# Designing a minibinder for the Leptospira anti-sigma factor antagonist

The target is the anti-sigma factor antagonist from Leptospira.

Target sequence: METKSDPLNQKSNELKFSIENISSSGTLPGPAIIVQIQGDINIFSAKKLKDAFNEAIEKKVYIHLIDLSGVRTMDSSGIATFIGAQNQLSKIAGGGLVLYSLTPQIEKMLELTRLKALFRTASNFSEAIRILSV

Starting binder: SIDEVVERIIRILKRIYPDNPRVDRLIQYYRKYPDDLDAIALFAGEIAPFVFFDLPDDDDIVNNPDYLELKRLIDELFRLLAEESADD

Backbone model:
């Protein structure tokens, strides 16, 4: 059970995400990160994600697999962060970003805003791997 | 209206990025298809990183009135697009 109190609401608004590095597999063109995200994505947590994406790129990890199964809401800063990272990675040979396991709320939001076509999405991890392997 | 919000976004973009070829191409694309909601969404989605991702720090957004206004307008544009797409 998570309380919404400050130190509060800042701790409960803190993006909880984990990053797992995987070595190049026979299907991926290079090393990848798996980013599992818990909580809502807002301007503060989007900044943390941006920093993590940039750090991975600096380490030459150009395959980003983003697990959104723990994300209920995402605002324009989150949308822009993923689009920006995707655009940067698409300029790199073998680079790419896939969002996977979208919650119904995120799926609906992307459909209503007509932004889903701008992303590569997958229903699960295995599908996300296949998208970035071709 | 969507048209009014996009024109305000374009005005700010031309001031901040007067010689940016990607911004110019996105503006031209919008103007070619100004009534196409999918085209407007693509414009909005491709412009949004200029204020939320490509800037060096988020502090620059907070302290720059043009970037704050641009963020607000992009938020509004996404909201208007969602309203136009809703099943009513």

All structures and outcomes here are model predictions, untested by experiment.

## 1. L37V+A41S

Problem: The template, our best design so far, begins as the starting binder. With L37V+A41S, is its predicted complex more or less stable?

Solution: Far less stable. Binder L37 and A41, in helix 3, both pack against target R114, and the candidate finds no reliable pose. Reduced nonpolar contact may be responsible, but neither substitution can be blamed individually.

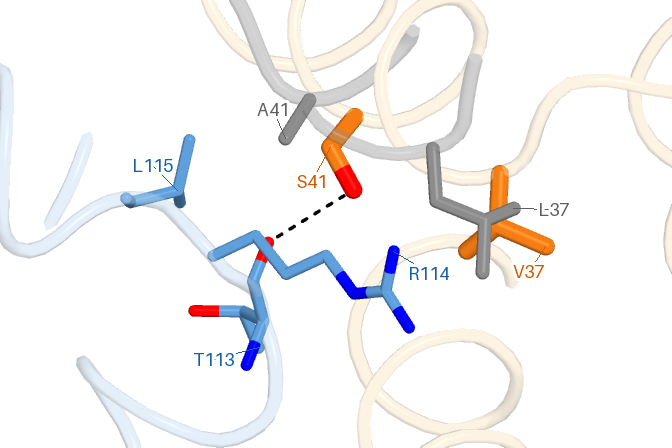
L37V+A41S near target T113, R114 and L115, with old side chains gray, new ones orange and target residues blue. The close-ups each come from a single predicted structure, whose polar contacts are dashed; the text goes by what most predictions agree on, which may be fewer bonds.

## 2. A82L

Problem: Does predicted binding get worse or better with A82L?

Solution: Much worse. Binder A82, in helix 5, rests against target L112. With leucine, the model cannot place the binder confidently, suggesting too little room for the larger side chain.

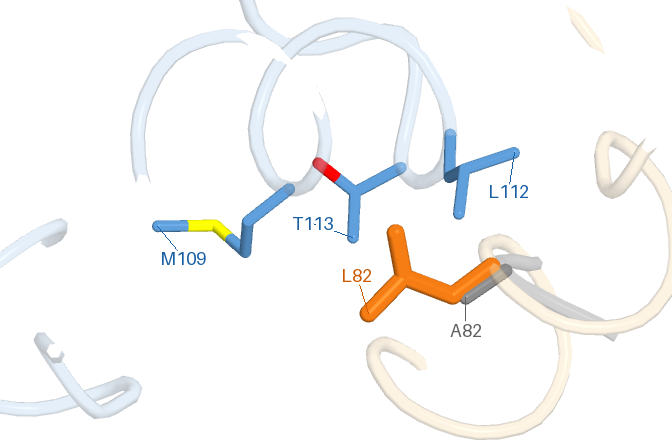
A82L, laid onto the template's pose, near target M109, L112 and T113.

## 3. F52H

Problem: True or false: F52H boosts predicted affinity.

Solution: False; it goes down. Both rings at this helix 3 position touch target S77 and A80. Histidine is smaller and more polar, so it probably covers that surface less favorably.

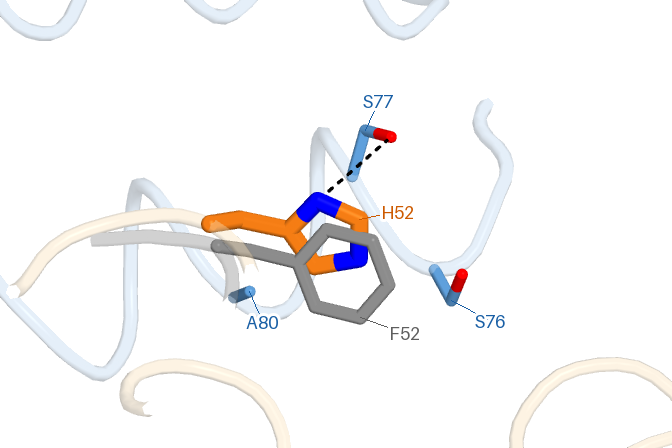
F52H beside target S76, S77 and A80.

## 4. V62L

Problem: Should V62L be expected to bind worse than the template?

Solution: No, it should bind better. Binder V62, in helix 4, makes no consistent target contact, whereas leucine reaches F44 in a target loop. The extra carbon plausibly closes a hydrophobic gap. This candidate becomes the template.

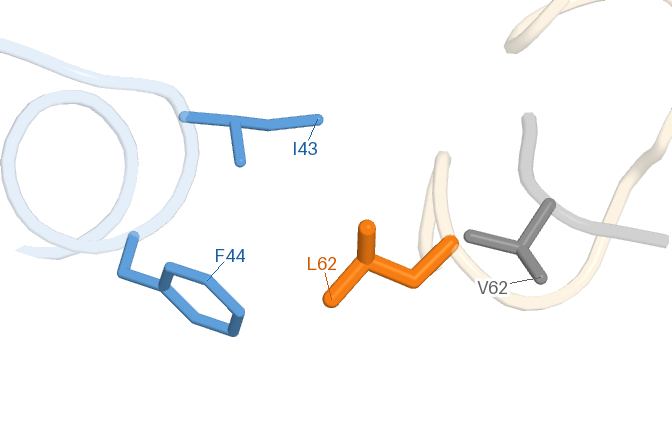
V62L beside target I43 and F44.

## 5. G45D

Problem: Would G45D make the modelled complex more or less stable?

Solution: Far less stable. Binder G45, in helix 3, grazes target I83, L115 and L118. Aspartate leaves the pose uncertain, probably because it forces a charge into a tight hydrophobic patch.

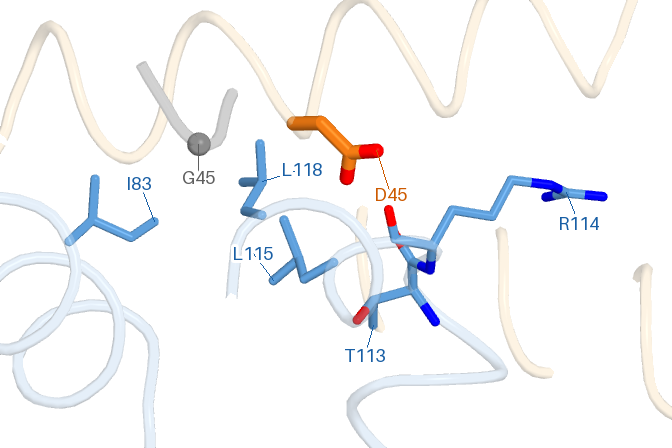
G45D near target I83, L115 and L118.

## 6. K71V

Problem: Is binding likely to get worse or better with K71V?

Solution: Much worse, most likely. Binder K71, in helix 5, packs against target I43 and forms a salt bridge with target D75. Valine keeps only the packing, which suggests that the charge pair matters.

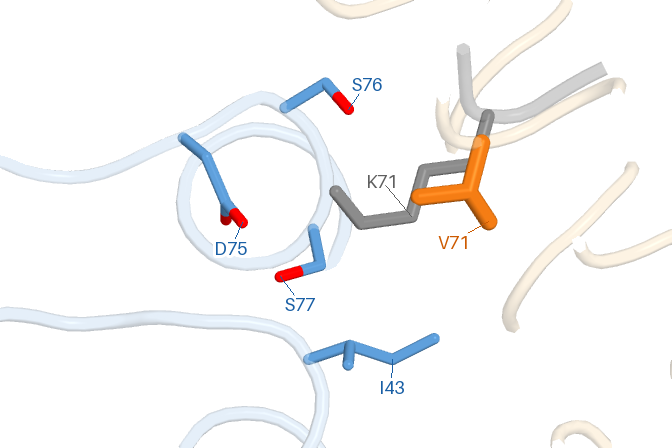
K71V near target I43, D75, S76 and S77.

## 7. D75S

Problem: True or false: D75S raises computed affinity.

Solution: False; it falls sharply. Binder D75, in helix 5, sits near the like-charged target D75 and hydrogen-bonds to both the side chain and backbone of target S76. Serine removes the charge but loses the backbone bond, while binder I61 and K71 lose contact with target I43. The local packing may depend on the aspartate.

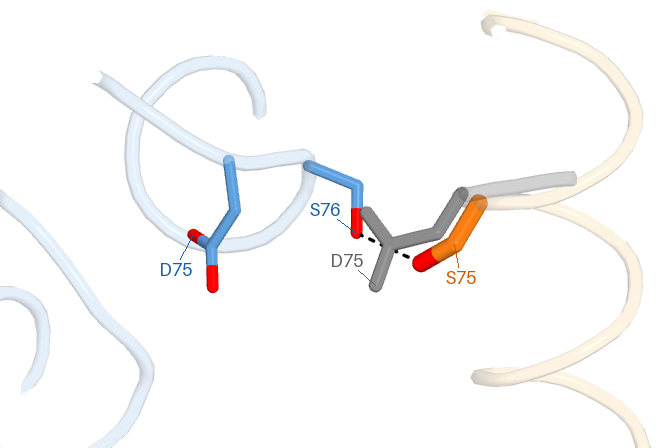
Binder D75S facing target D75 and S76.

## 8. A41T

Problem: Is A41T predicted to bind worse than the template?

Solution: Yes, far worse. In helix 3, threonine keeps alanine's contact with target R114, adds packing against L115 and hydrogen-bonds to the T113 backbone. However, two other hydrogen bonds disappear: binder E46 to target N87, and binder S85 to target R114. The branched side chain may nudge the partners out of alignment.

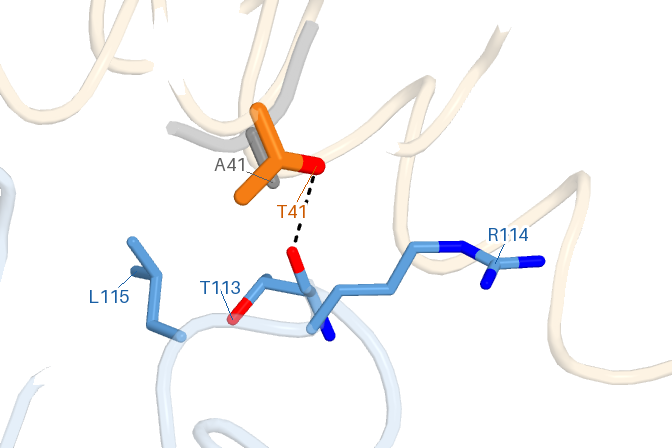
A41T beside target T113, R114 and L115.

## 9. D75N

Problem: With D75N in the binder, is the computed complex more or less stable?

Solution: Far less stable. Asparagine resembles aspartate without the charge, so it might relieve repulsion from target D75 while still bonding to target S76. Yet no trustworthy pose emerges, leaving no contacts to explain the loss.

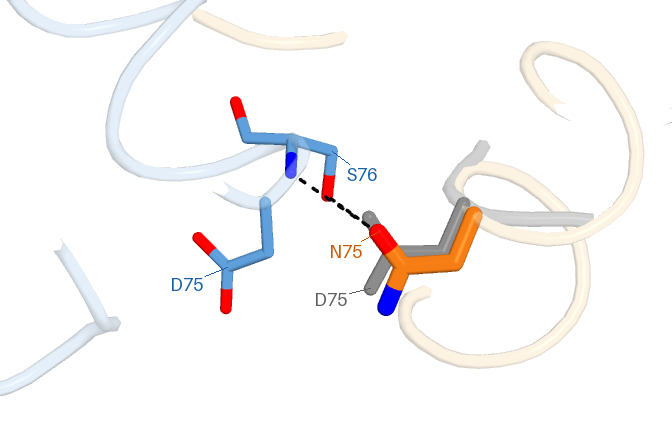
Binder D75N near target D75 and S76.

## 10. E46Q

Problem: Does modelled binding get worse or better with E46Q?

Solution: Most likely neither. Glutamate and glutamine both hydrogen-bond from helix 3 to target N87, so the charge appears dispensable. The template keeps E46.

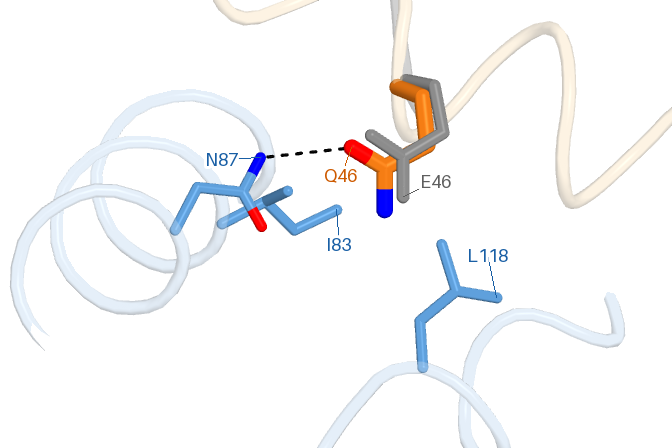
E46Q near target I83, N87 and L118.

## 11. F53W

Problem: True or false: F53W increases predicted affinity.

Solution: True, it goes up. Binder F53, in helix 3, packs against target K50, T81, G84 and A85. Tryptophan keeps these contacts, reaches target F53 and N54, and hydrogen-bonds to Q88 and the G84 backbone; its own backbone bonds to K50. A broader ring with a hydrogen-bond donor seems to suit this partly polar site. The template now carries W53.

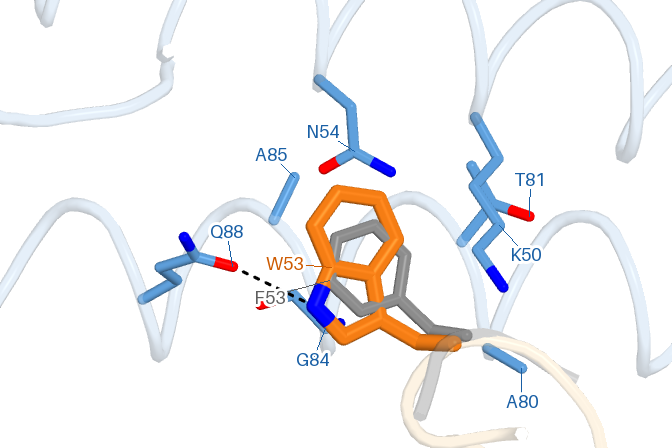
Binder F53W among target K50, N54, T81, G84, A85 and Q88.

## 12. P49A+D88S

Problem: Would we expect P49A+D88S to bind worse than the template?

Solution: No, it should bind better. In helix 3, binder P49 touches target I83 and G84, while alanine touches only I83. At the binder's C-terminus, serine gives up D88's salt bridge with target R114. Binder F78 gains contact with target T113, and binder D57 approaches the like-charged target D51. Removing proline may relax the helix, but the contacts offer no clear explanation and neither substitution is isolated. Both enter the template.

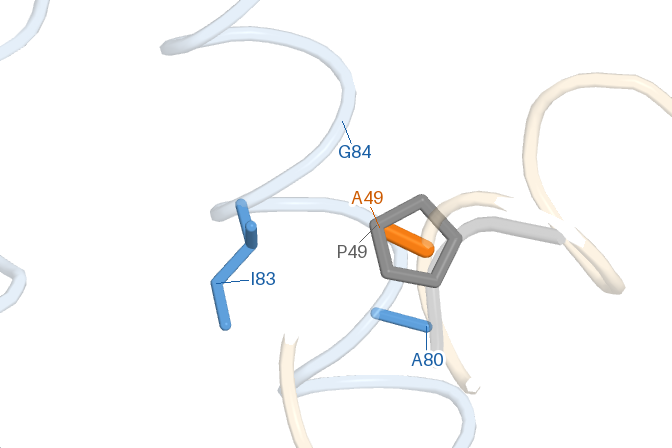
P49A beside target A80, I83 and G84.

## 13. D75N

Problem: On the updated template, does D75N make the predicted complex more or less stable?

Solution: Far less stable. Asparagine preserves both hydrogen bonds to target S76 and removes the like-charge pairing, although binder L62 loses target F44. Those bonds alone therefore cannot explain the preference for aspartate. Its charge might help organize the binder itself.

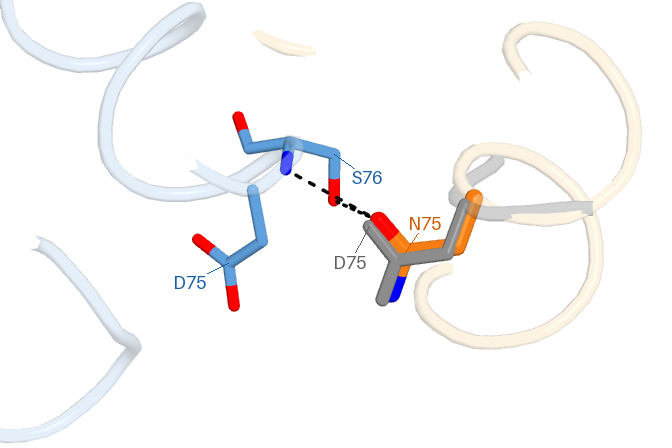
Binder D75N beside target D75 and S76.

## 14. D58E

Problem: Does computed binding get worse or better with D58E?

Solution: Better, most likely. In this template, D58 of helix 4 has no persistent target contact; the longer glutamate lies against target I43 and F44, probably helped by its extra methylene. Binder D57 leaves target D51 and packs against K47. Binder W53 loses target F53 and trades its Q88 hydrogen bond for packing. E58 is carried forward.

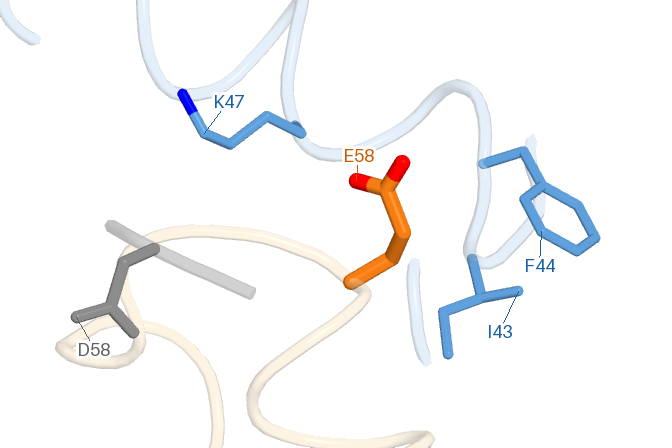
D58E near target I43, F44 and K47, with the old binder laid onto the new pose.

## 15. E46D

Problem: True or false: E46D improves modelled affinity.

Solution: False; it drops. Aspartate loses the hydrogen bond from helix 3 to target N87, apparently falling short of it. Since glutamine is tolerated, reach seems more important than charge. Binder W53 regains its earlier contacts and E58 touches target K47, without making up the loss.

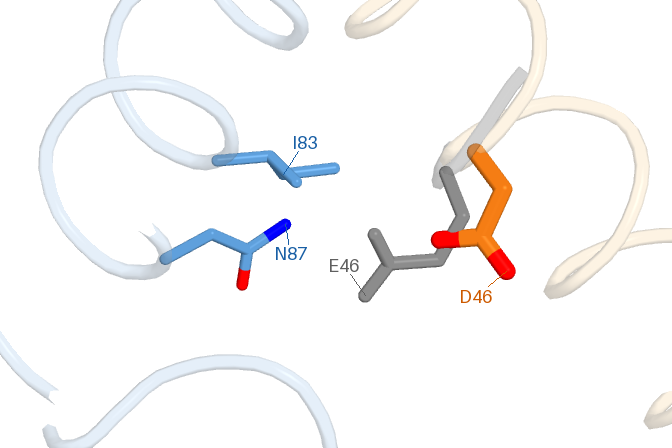
E46D near target I83 and N87.

## 16. F52I+D57L

Problem: Should F52I+D57L bind worse than the template, according to the model?

Solution: Yes, worse. Isoleucine keeps F52's contact with target A80 and adds S77. In the binder loop after helix 3, leucine scarcely reaches target K47, which D57 packs against. Binder E58 loses target I43, though W53 regains target F53. Losing either the aromatic ring or the acid near K47 could be responsible.

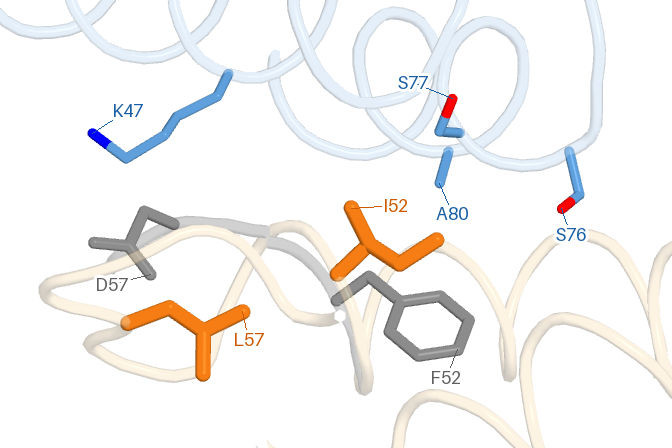
F52I+D57L near target K47, S76, S77 and A80.

## 17. S1G+K71H

Problem: Would S1G+K71H leave the computed complex more or less stable?

Solution: Less stable. The binder's first residue has no lasting target contact either way. H71 keeps target I43 and adds S77, but replaces the salt bridge to target D75 with a hydrogen bond. Among other shifts, binder D57 loses target K47 and E58 loses I43. As with K71V, the missing charge is a plausible cause, though S1G is not tested separately.

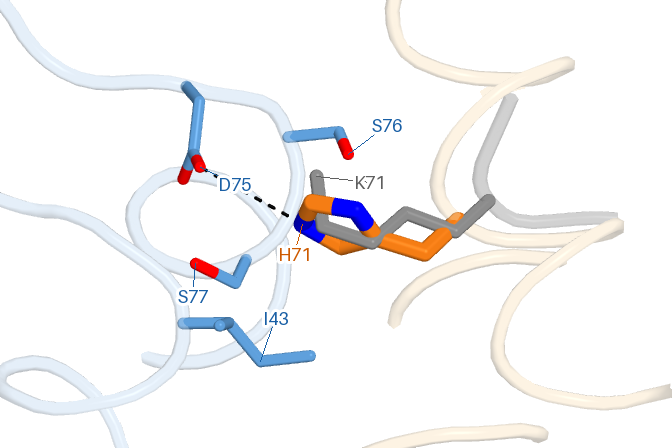
K71H near target I43, D75, S76 and S77.

## 18. G45A

Problem: Is predicted binding worse or better with G45A?

Solution: Most likely neither. Like glycine, alanine only brushes target I79, I83 and L115, now also L118, while binder F78 picks up target T113. This helix 3 site seems to accept a methyl group where it rejects aspartate. The template keeps G45.

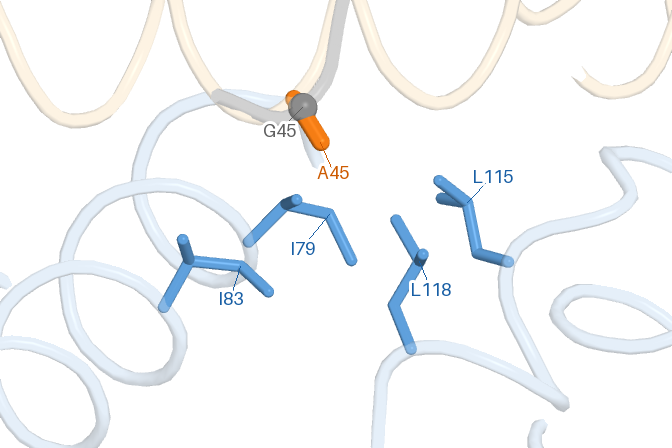
G45A facing target I79, I83, L115 and L118.

## 19. E46G+D59E

Problem: True or false: E46G+D59E boosts computed affinity.

Solution: False; it falls steeply. Glycine loses the hydrogen bond to target N87 and may loosen helix 3. Position 59, in helix 4, has no stable target contact with either acid, and binder F78 gains target T113. E46G is the likelier cause, given E46D, but the pair leaves that unproven.

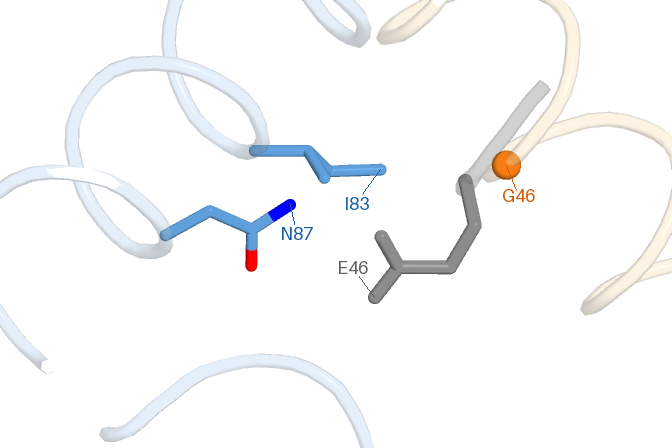
E46G near target I83 and N87.

## What this target wants

The best design is candidate 14, carrying P49A+F53W+D58E+V62L+D88S. It has a confidently modelled interface and is predicted to bind far better than the starting binder.

Final binder: SIDEVVERIIRILKRIYPDNPRVDRLIQYYRKYPDDLDAIALFAGEIAAFVFWDLPDEDDILNNPDYLELKRLIDELFRLLAEESADS

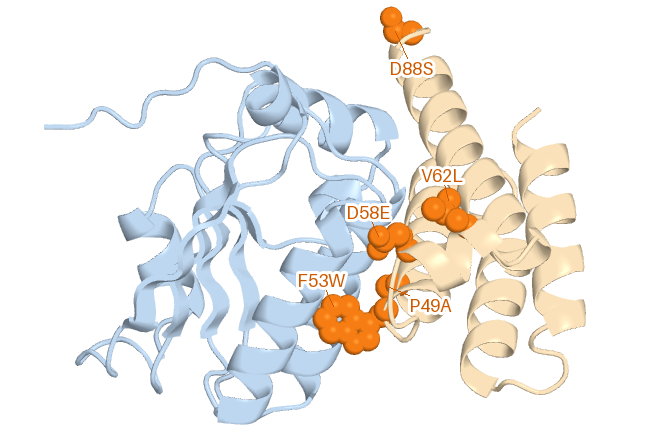
The final complex, with the target pale blue, the binder pale orange and side chains that differ from the start as orange spheres.

On binder helix 3, the predictions favor tryptophan at 53, spanning target K50 to Q88, and phenylalanine at 52 against target A80. Position 46 needs a long polar side chain, glutamate or glutamine, to reach target N87. Alanine at 49 is favored together with serine at 88.

On helix 4, they favor enough length to reach target I43 and F44: glutamate at 58 and leucine at 62. On helix 5, they favor lysine at 71, paired with target D75, and aspartate at 75, bonded to target S76, despite the nearby like charge. Binder D38, F78 and S85, never varied, also contribute contacts: a salt bridge to target R114, packing against I79 and L115, and hydrogen bonds to L112 and R114, respectively.

Where the surfaces lie close, the predictions favor small residues: alanine at 41 and 82, and glycine or alanine at 45. They argue against adding bulk at 41 or 82, placing an acid at 45, shortening 46, or removing the charges at 71 and 75.